Residue replacements in a minibinder against TraJ

The target is the bacterial conjugal transfer transcriptional regulator TraJ.

Target sequence: MDDGKQVTRKSSPPIKVYCLPDEKEQIEAQARAAGLSSAAYLRQLGLGFEVRGILDYEKVDELAKISADLGRLGGLLKMWLSNDERLQQFSEAQIEKTIKVAMERIEEGQEEMRRVMQTVLMQQR

Starting binder sequence: SPFSFATPEEGTQGVIDLVEEGAPAAEVADLLEFLVEADRSGELRYSPRVRRNIRRLARLFREVANQ

Predicted complex (target, then binder):
Amino acid sequence: MDDGKQVTRKSSPPIKVYCLPDEKEQIEAQARAAGLSSAAYLRQLGLGFEVRGILDYEKVDELAKISADLGRLGGLLKMWLSNDERLQQFSEAQIEKTIKVAMERIEEGQEEMRRVMQTVLMQQR
Amino acid sequence: SPFSFATPEEGTQGVIDLVEEGAPAAEVADLLEFLVEADRSGELRYSPRVRRNIRRLARLFREVANQ
Repeated sequence: MDDGKQVTRKSSPPIKVYCLPDEKEQIEAQARAAGLSSAAYLRQLGLGFEVRGILDYEKVDELAKISADLGRLGGLLKMWLSNDERLQQFSEAQIEKTIKVAMERIEEGQEEMRRVMQTVLMQQR
Repeated sequence: SPFSFATPEEGTQGVIDLVEEGAPAAEVADLLEFLVEADRSGELRYSPRVRRNIRRLARLFREVANQ
């Protein structure tokens, strides 16, 4: 047969996983959230890779979103506190609402990160 | 007060720095309220427009801190 050839994943028999339609959709969504194909995701889980790797990826992505929101808020405050001409196109009410919305998004992101970190700490017990 | 600034610009830059560092709204409000008092006392002087904006931001961050 292929005894003299290098063994690859494509040259090996697959494991079949029969799924209900909603199970398939959920597995595919989990794999996409982890940045993996469905096959790679299932293989990692089956080989006993820790769930913390998936949570660590999500934490990095969430920290990037919070950092970007903090930067946008800082830039807006810099314009407002320096009386930047770009703010002349907006009413003060529009600027204040934008600041409030940005602050709410940052708070929501920080609260989500606290929940994720608490989950990770509980798993390490 | 733990705040000390040599110029009005250092004061407002301090607000921006705290926000970009993700400081709690209460800390940002404390600094903004200090700038309001420093402007009223003459220690730091802001233009009328910037003074108004500092006062509005102080109220806004204090409201958020109290939620």

All structures and binding effects described here are computed predictions rather than measurements.

Round 1 takes the starting binder as the baseline and makes the replacement V19I in helix 1, where valine rests against the target's L73 and L77. Computed binding goes down. The variant has no reliable bound structure, so it is unclear why one extra carbon is unfavorable.

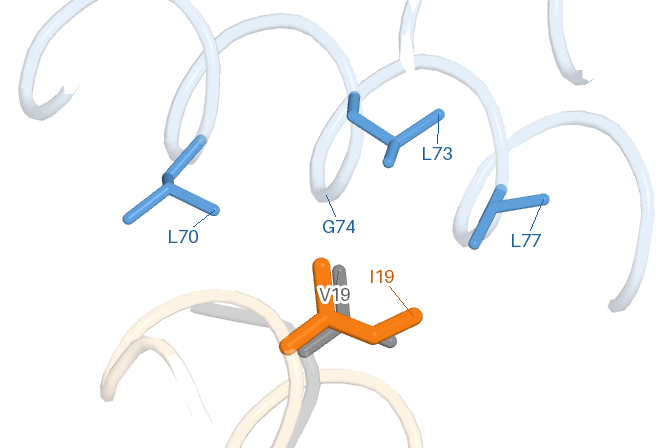
V19I near target L70, L73, G74 and L77, with the old side chain gray, the new one orange and target residues blue. The close-ups each come from a single predicted structure, whose polar contacts are dashed; the text counts only contacts that most of the models share.

Round 2 tests R49V in helix 3, where arginine touches N83 in a target loop. Predicted binding is about the same. Valine also reaches N83, which suggests that this contact needs neither length nor positive charge.

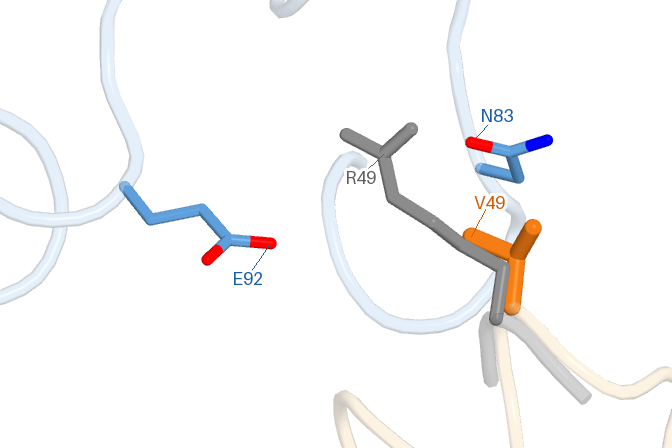
R49V beside target N83 and E92.

Round 3 combines I16N and N53E. In helix 1, I16 contacts target G74, L77 and K78; in helix 3, N53 lies against target W80 and hydrogen-bonds to its backbone and side chain. The pair is predicted to weaken binding, and the binder's position becomes uncertain. Lost nonpolar surface or a new charge beside W80 could be responsible.

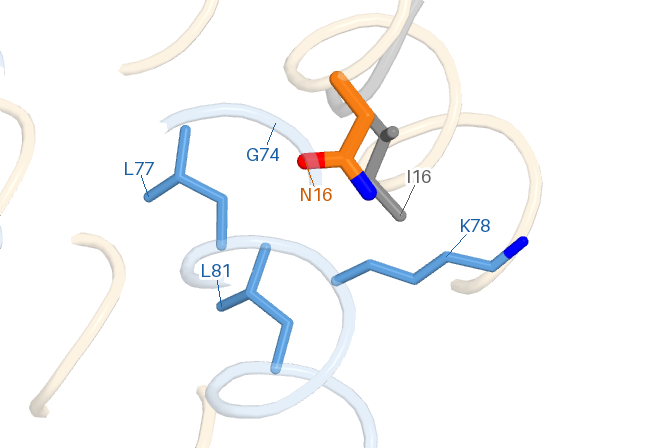
I16N among target G74, L77, K78 and L81.

Round 4 makes L57F, replacing a helix 3 leucine that touches target L77, W80 and L81. Computed binding hardly moves. The ring keeps those partners and adds I95 and I99, while binder S47 gains a hydrogen bond to target N83. These gains may be offset elsewhere: binder R49 leaves N83, R52 loses its salt bridge to target E92, and N53 loses a hydrogen bond to W80.

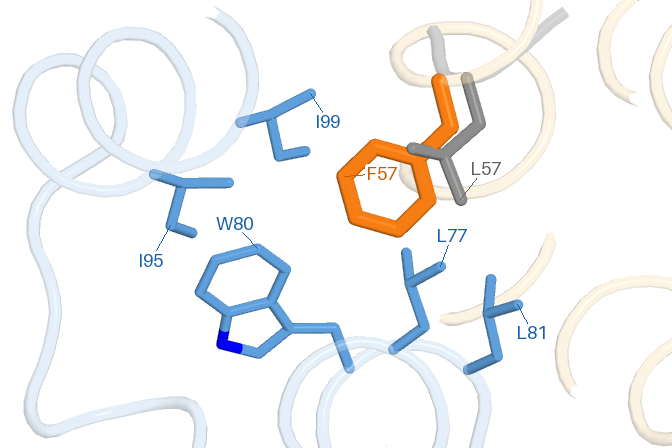
L57F with target L77, W80, L81, I95 and I99.

Round 5 pairs N53D, at the asparagine bonded to target W80, with R56Q, at a helix 3 arginine that forms a salt bridge with target E92. Predicted binding stays level. D53 keeps the side-chain hydrogen bond but not the backbone one, Q56 only grazes the target, and binder V15 and V50 lose touch with target L81. The R56 salt bridge appears dispensable, at least in this combination.

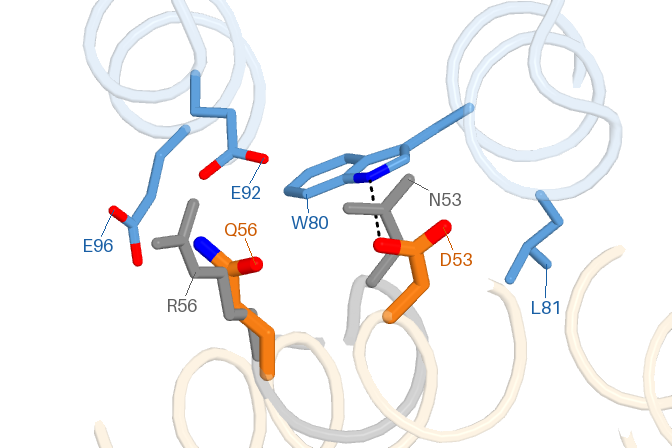
N53D and R56Q near target W80, L81, E92 and E96.

Round 6 introduces I16Y and L57Y, at two aliphatic residues that both contact target L77. Computed binding falls, and no dependable complex emerges. Since position 57 tolerates phenylalanine, the ring at 16 or the added hydroxyl at 57 is a plausible cause, but the two cannot be separated.

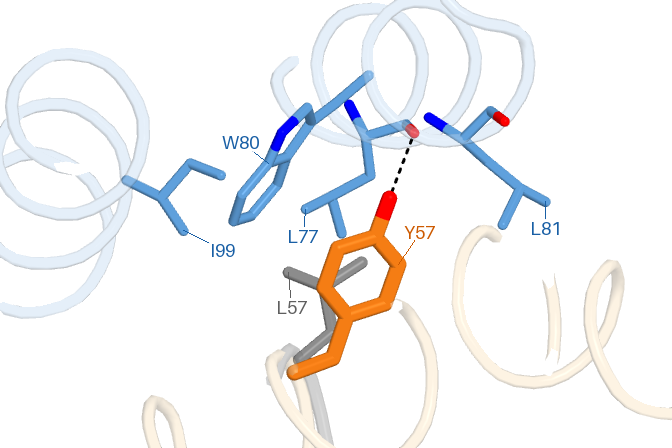
L57Y with target L77, W80, L81 and I99.

Round 7 reverses the charge next to target N83 with R49E. Predicted binding is essentially unchanged. E49 still touches N83, and binder R56 picks up a contact with target W80. Position 49 seems indifferent to charge.

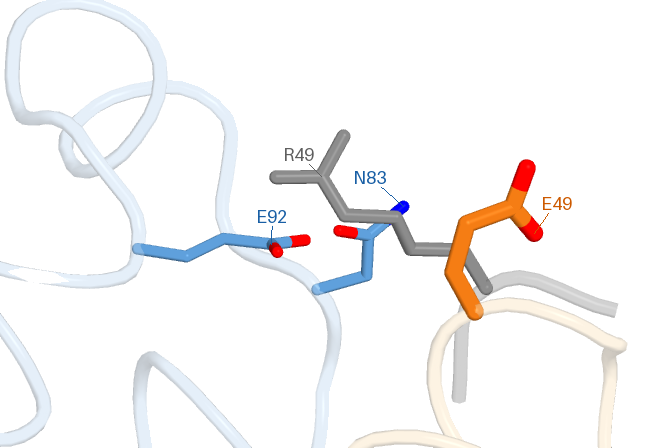
R49E beside target N83 and E92.

Round 8 tries V15W, at a helix 1 valine that leans on target L81. The replacement is predicted to weaken binding. The binder cannot be placed with confidence, perhaps because an indole needs more room than this site offers.

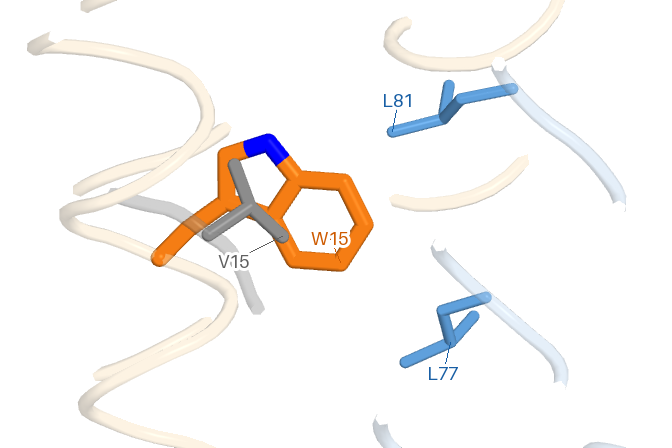
V15W near target L77 and L81.

Round 9 makes L57Q, putting a polar amide where leucine meets target L77, W80 and L81. Computed binding holds about steady. The bound arrangement is uncertain, however, so this is weak evidence that glutamine suits the nonpolar patch.

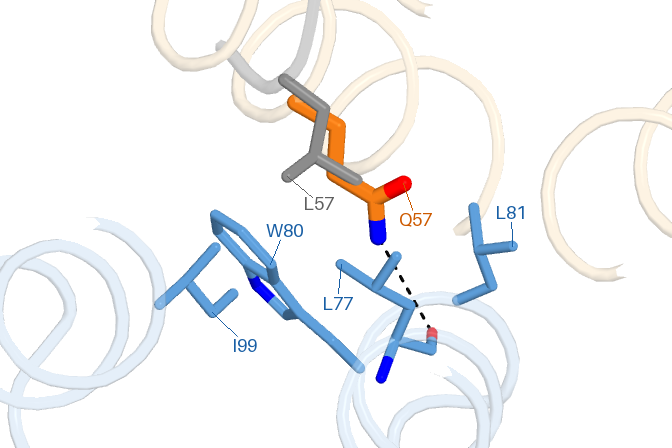
L57Q with target L77, W80, L81 and I99.

Round 10 tests V19H, again replacing the valine against target L73 and L77. Computed binding goes up sharply, and the variant becomes the baseline. Histidine keeps both contacts, reaches target L70 and hydrogen-bonds to its backbone. Binder I16 shifts from target G74 to L81, and binder R56 and L60 now touch target W80. The likely advantage is that a compact imidazole can both lie against leucines and engage a polar main-chain group, which valine and isoleucine side chains cannot do.

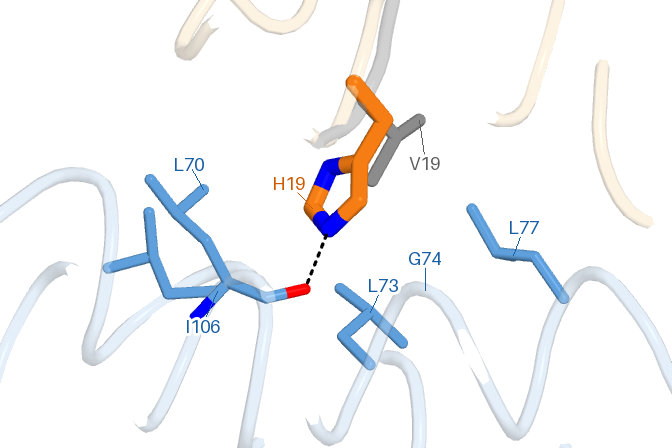
V19H among target L70, L73, G74, L77 and I106.

Round 11 combines E20L and R52I. E20 in helix 1 sits against target G74, while R52 in helix 3 forms a salt bridge with target E92. Predicted binding drops steeply, with no trustworthy structure to inspect. Isoleucine cannot make the salt bridge, but either replacement might account for the loss.

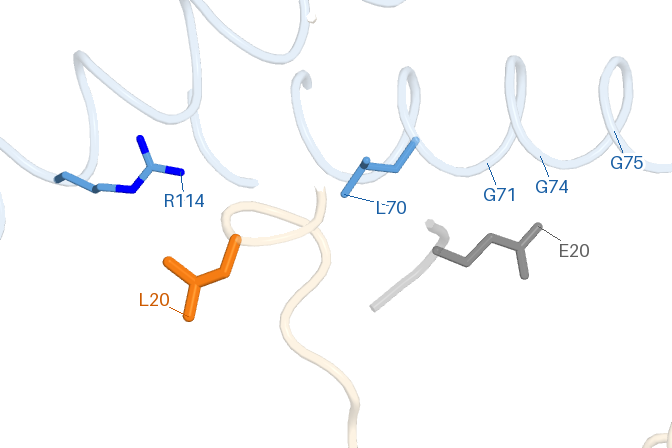
E20L laid onto the earlier design's pose, near target L70, G71, G74, G75 and R114.

Round 12 enlarges a helix 3 ring with F61W, where phenylalanine contacts target L77 and M103. This is predicted to weaken binding greatly. Yet tryptophan keeps both partners and adds target L73 and I99, while binder H19 gains a hydrogen bond to the backbone of target G74 and binder E20 loses its contact there. The contacts do not explain the loss; touching more residues need not mean a better fit.

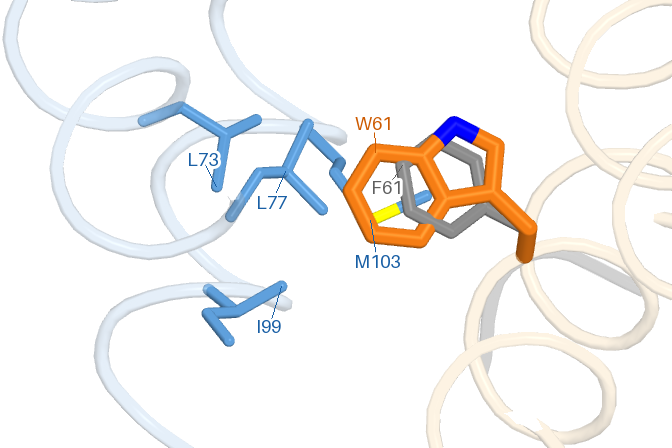
F61W with target L73, L77, I99 and M103.

Round 13 joins H19V, at the histidine bonded to target L70, with R49S, at the arginine beside target N83. Computed binding goes down. S49 hydrogen-bonds to N83, but V19 reaches only target L73 and L77. Given round 10 and the neutral results at position 49, removing histidine is the probable cause.

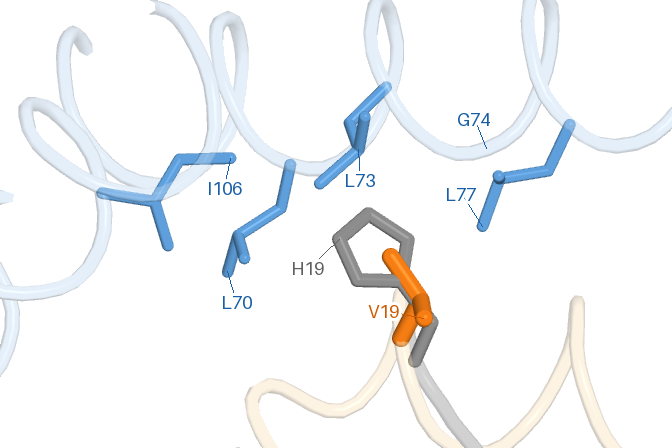
H19V among target L70, L73, G74, L77 and I106.

Round 14 makes I16W, where the baseline isoleucine touches target L77, K78 and L81. Predicted binding falls a long way. No convincing bound structure results, and the large ring may simply crowd the target helix.

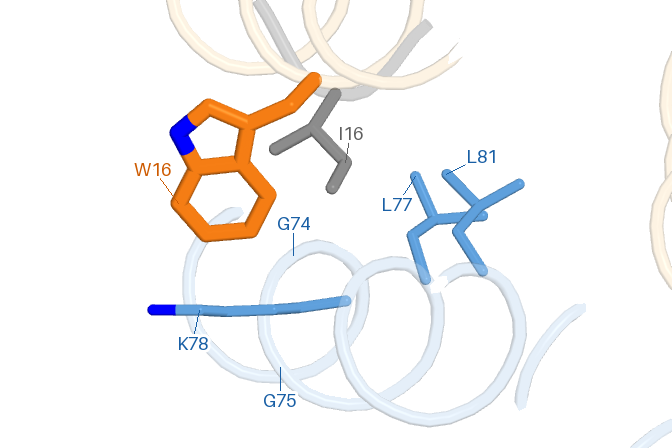
I16W near target G74, G75, L77, K78 and L81.

Round 15 pairs I16V, at that same isoleucine, with R56T, at an arginine that now touches target W80 and forms salt bridges with E92 and E96. Together they are predicted to strengthen binding, and both enter the baseline. V16 contacts target G74, L77 and K78. T56 touches W80 and E96 without salt bridges, and binder L60 leaves W80. Shorter side chains may let the helices settle together more comfortably, although neither replacement can be credited alone.

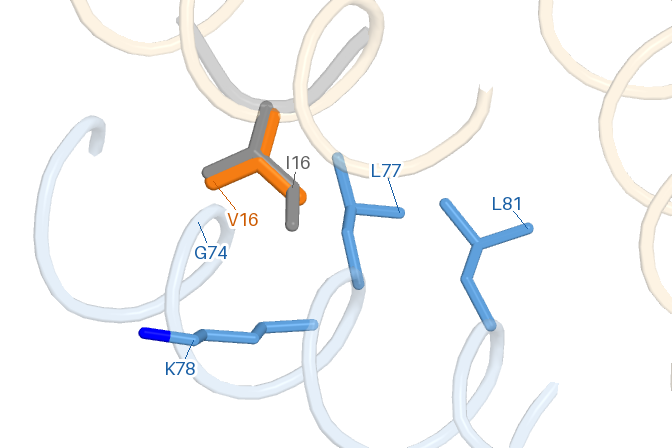
I16V among target G74, L77, K78 and L81.

Round 16 tests T12I and N53W. T12 in helix 1 rests on target L81, and N53 makes its hydrogen bonds to target W80. Computed binding goes down heavily, and the binding geometry is unresolved. Exchanging a small bonding amide for a bulky ring is a reasonable suspect, though T12I may contribute.

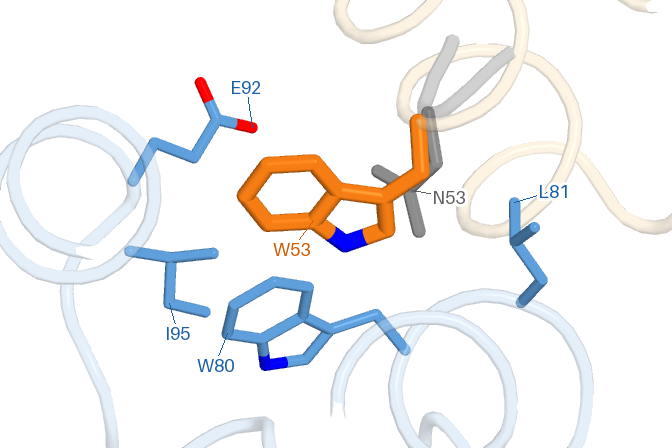
N53W near target W80, L81, E92 and I95.

Round 17 makes G22H in a binder loop, where the glycine backbone hydrogen-bonds to target Q110. Predicted binding is much weaker, and the complex cannot be modelled reliably. Glycine may permit a backbone shape or a close approach that histidine prevents.

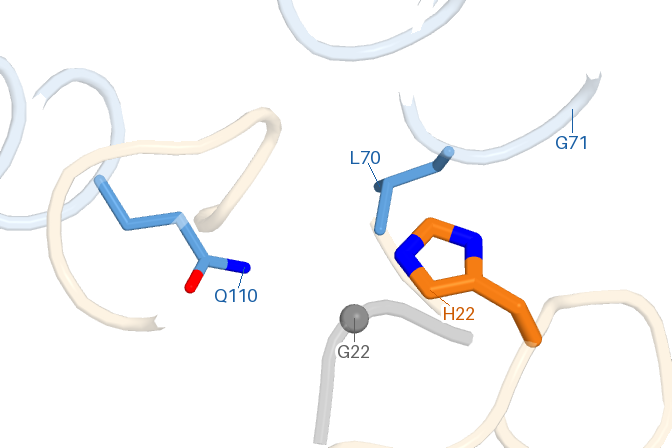
G22H laid onto the earlier design's pose, near target L70, G71 and Q110.

Round 18 exchanges rings with H19F, where histidine contacts target L70, L73 and L77 and bonds to the L70 backbone. Computed binding plunges, leaving no credible bound arrangement. Phenylalanine is somewhat larger and cannot make that hydrogen bond, so histidine's advantage probably involves its polarity and size as well as its flat ring.

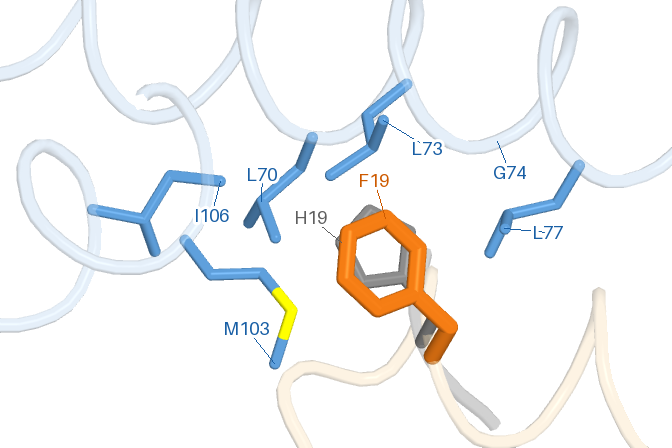
H19F among target L70, L73, G74, L77, M103 and I106.

Round 19 tries V64S near the end of helix 3, where valine touches target M103. Computed binding goes up, and the replacement is carried forward. Serine only brushes M103, and binder T56 loses its contact with target E96, so the contacts offer no clear reason for the gain.

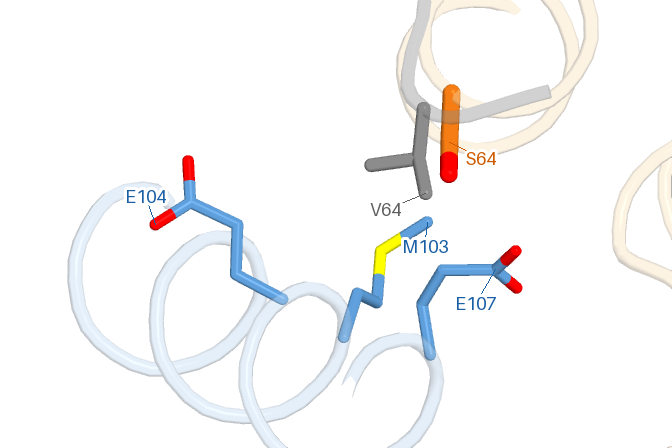
V64S beside target M103, E104 and E107.

The best design overall carries I16V, V19H, R56T and V64S. Its predicted binding is far stronger than that of the starting binder, and its interface is modelled with confidence.

Final binder sequence: SPFSFATPEEGTQGVVDLHEEGAPAAEVADLLEFLVEADRSGELRYSPRVRRNIRTLARLFRESANQ

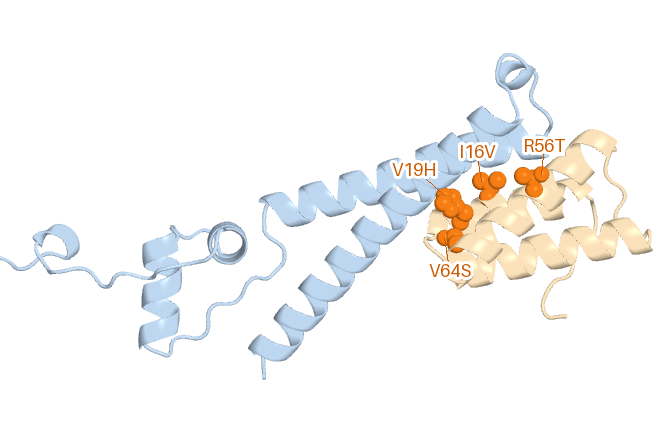
The final complex, with the target pale blue, the binder pale orange and side chains that differ from the start as orange spheres.

Against TraJ, the predictions favor a binder whose helices 1 and 3 cover the nonpolar surface around target L73, L77, W80 and L81, with hydrogen bonds at selected points. The clearest preference is histidine at binder position 19, which lies against leucines while bonding to the target's L70 backbone. Around it, the favored design has compact T12, V15 and V16, E20 against target G74, and a loop glycine at 22 bonded to target Q110.

On helix 3, the predictions favor a small hydrogen-bonding residue at 53 facing target W80, threonine at 56 in company with valine at 16, and serine over valine at 64. Binder L57, L60 and F61 supply nonpolar contact, while R52 and R59 form salt bridges with target E92 and E96, although neither arginine is tested alone. Position 49 accepts varied chemistry, and 57 tolerates phenylalanine.

The replacements to avoid, on computed binding, are tryptophan at 15, 16 or 61, purely nonpolar side chains at 19, and histidine at 22. The pairs I16N with N53E, I16Y with L57Y, E20L with R52I, and T12I with N53W are also disfavored. Overall, the predictions reward modest side chains and a well-placed hydrogen bond over added hydrophobic bulk.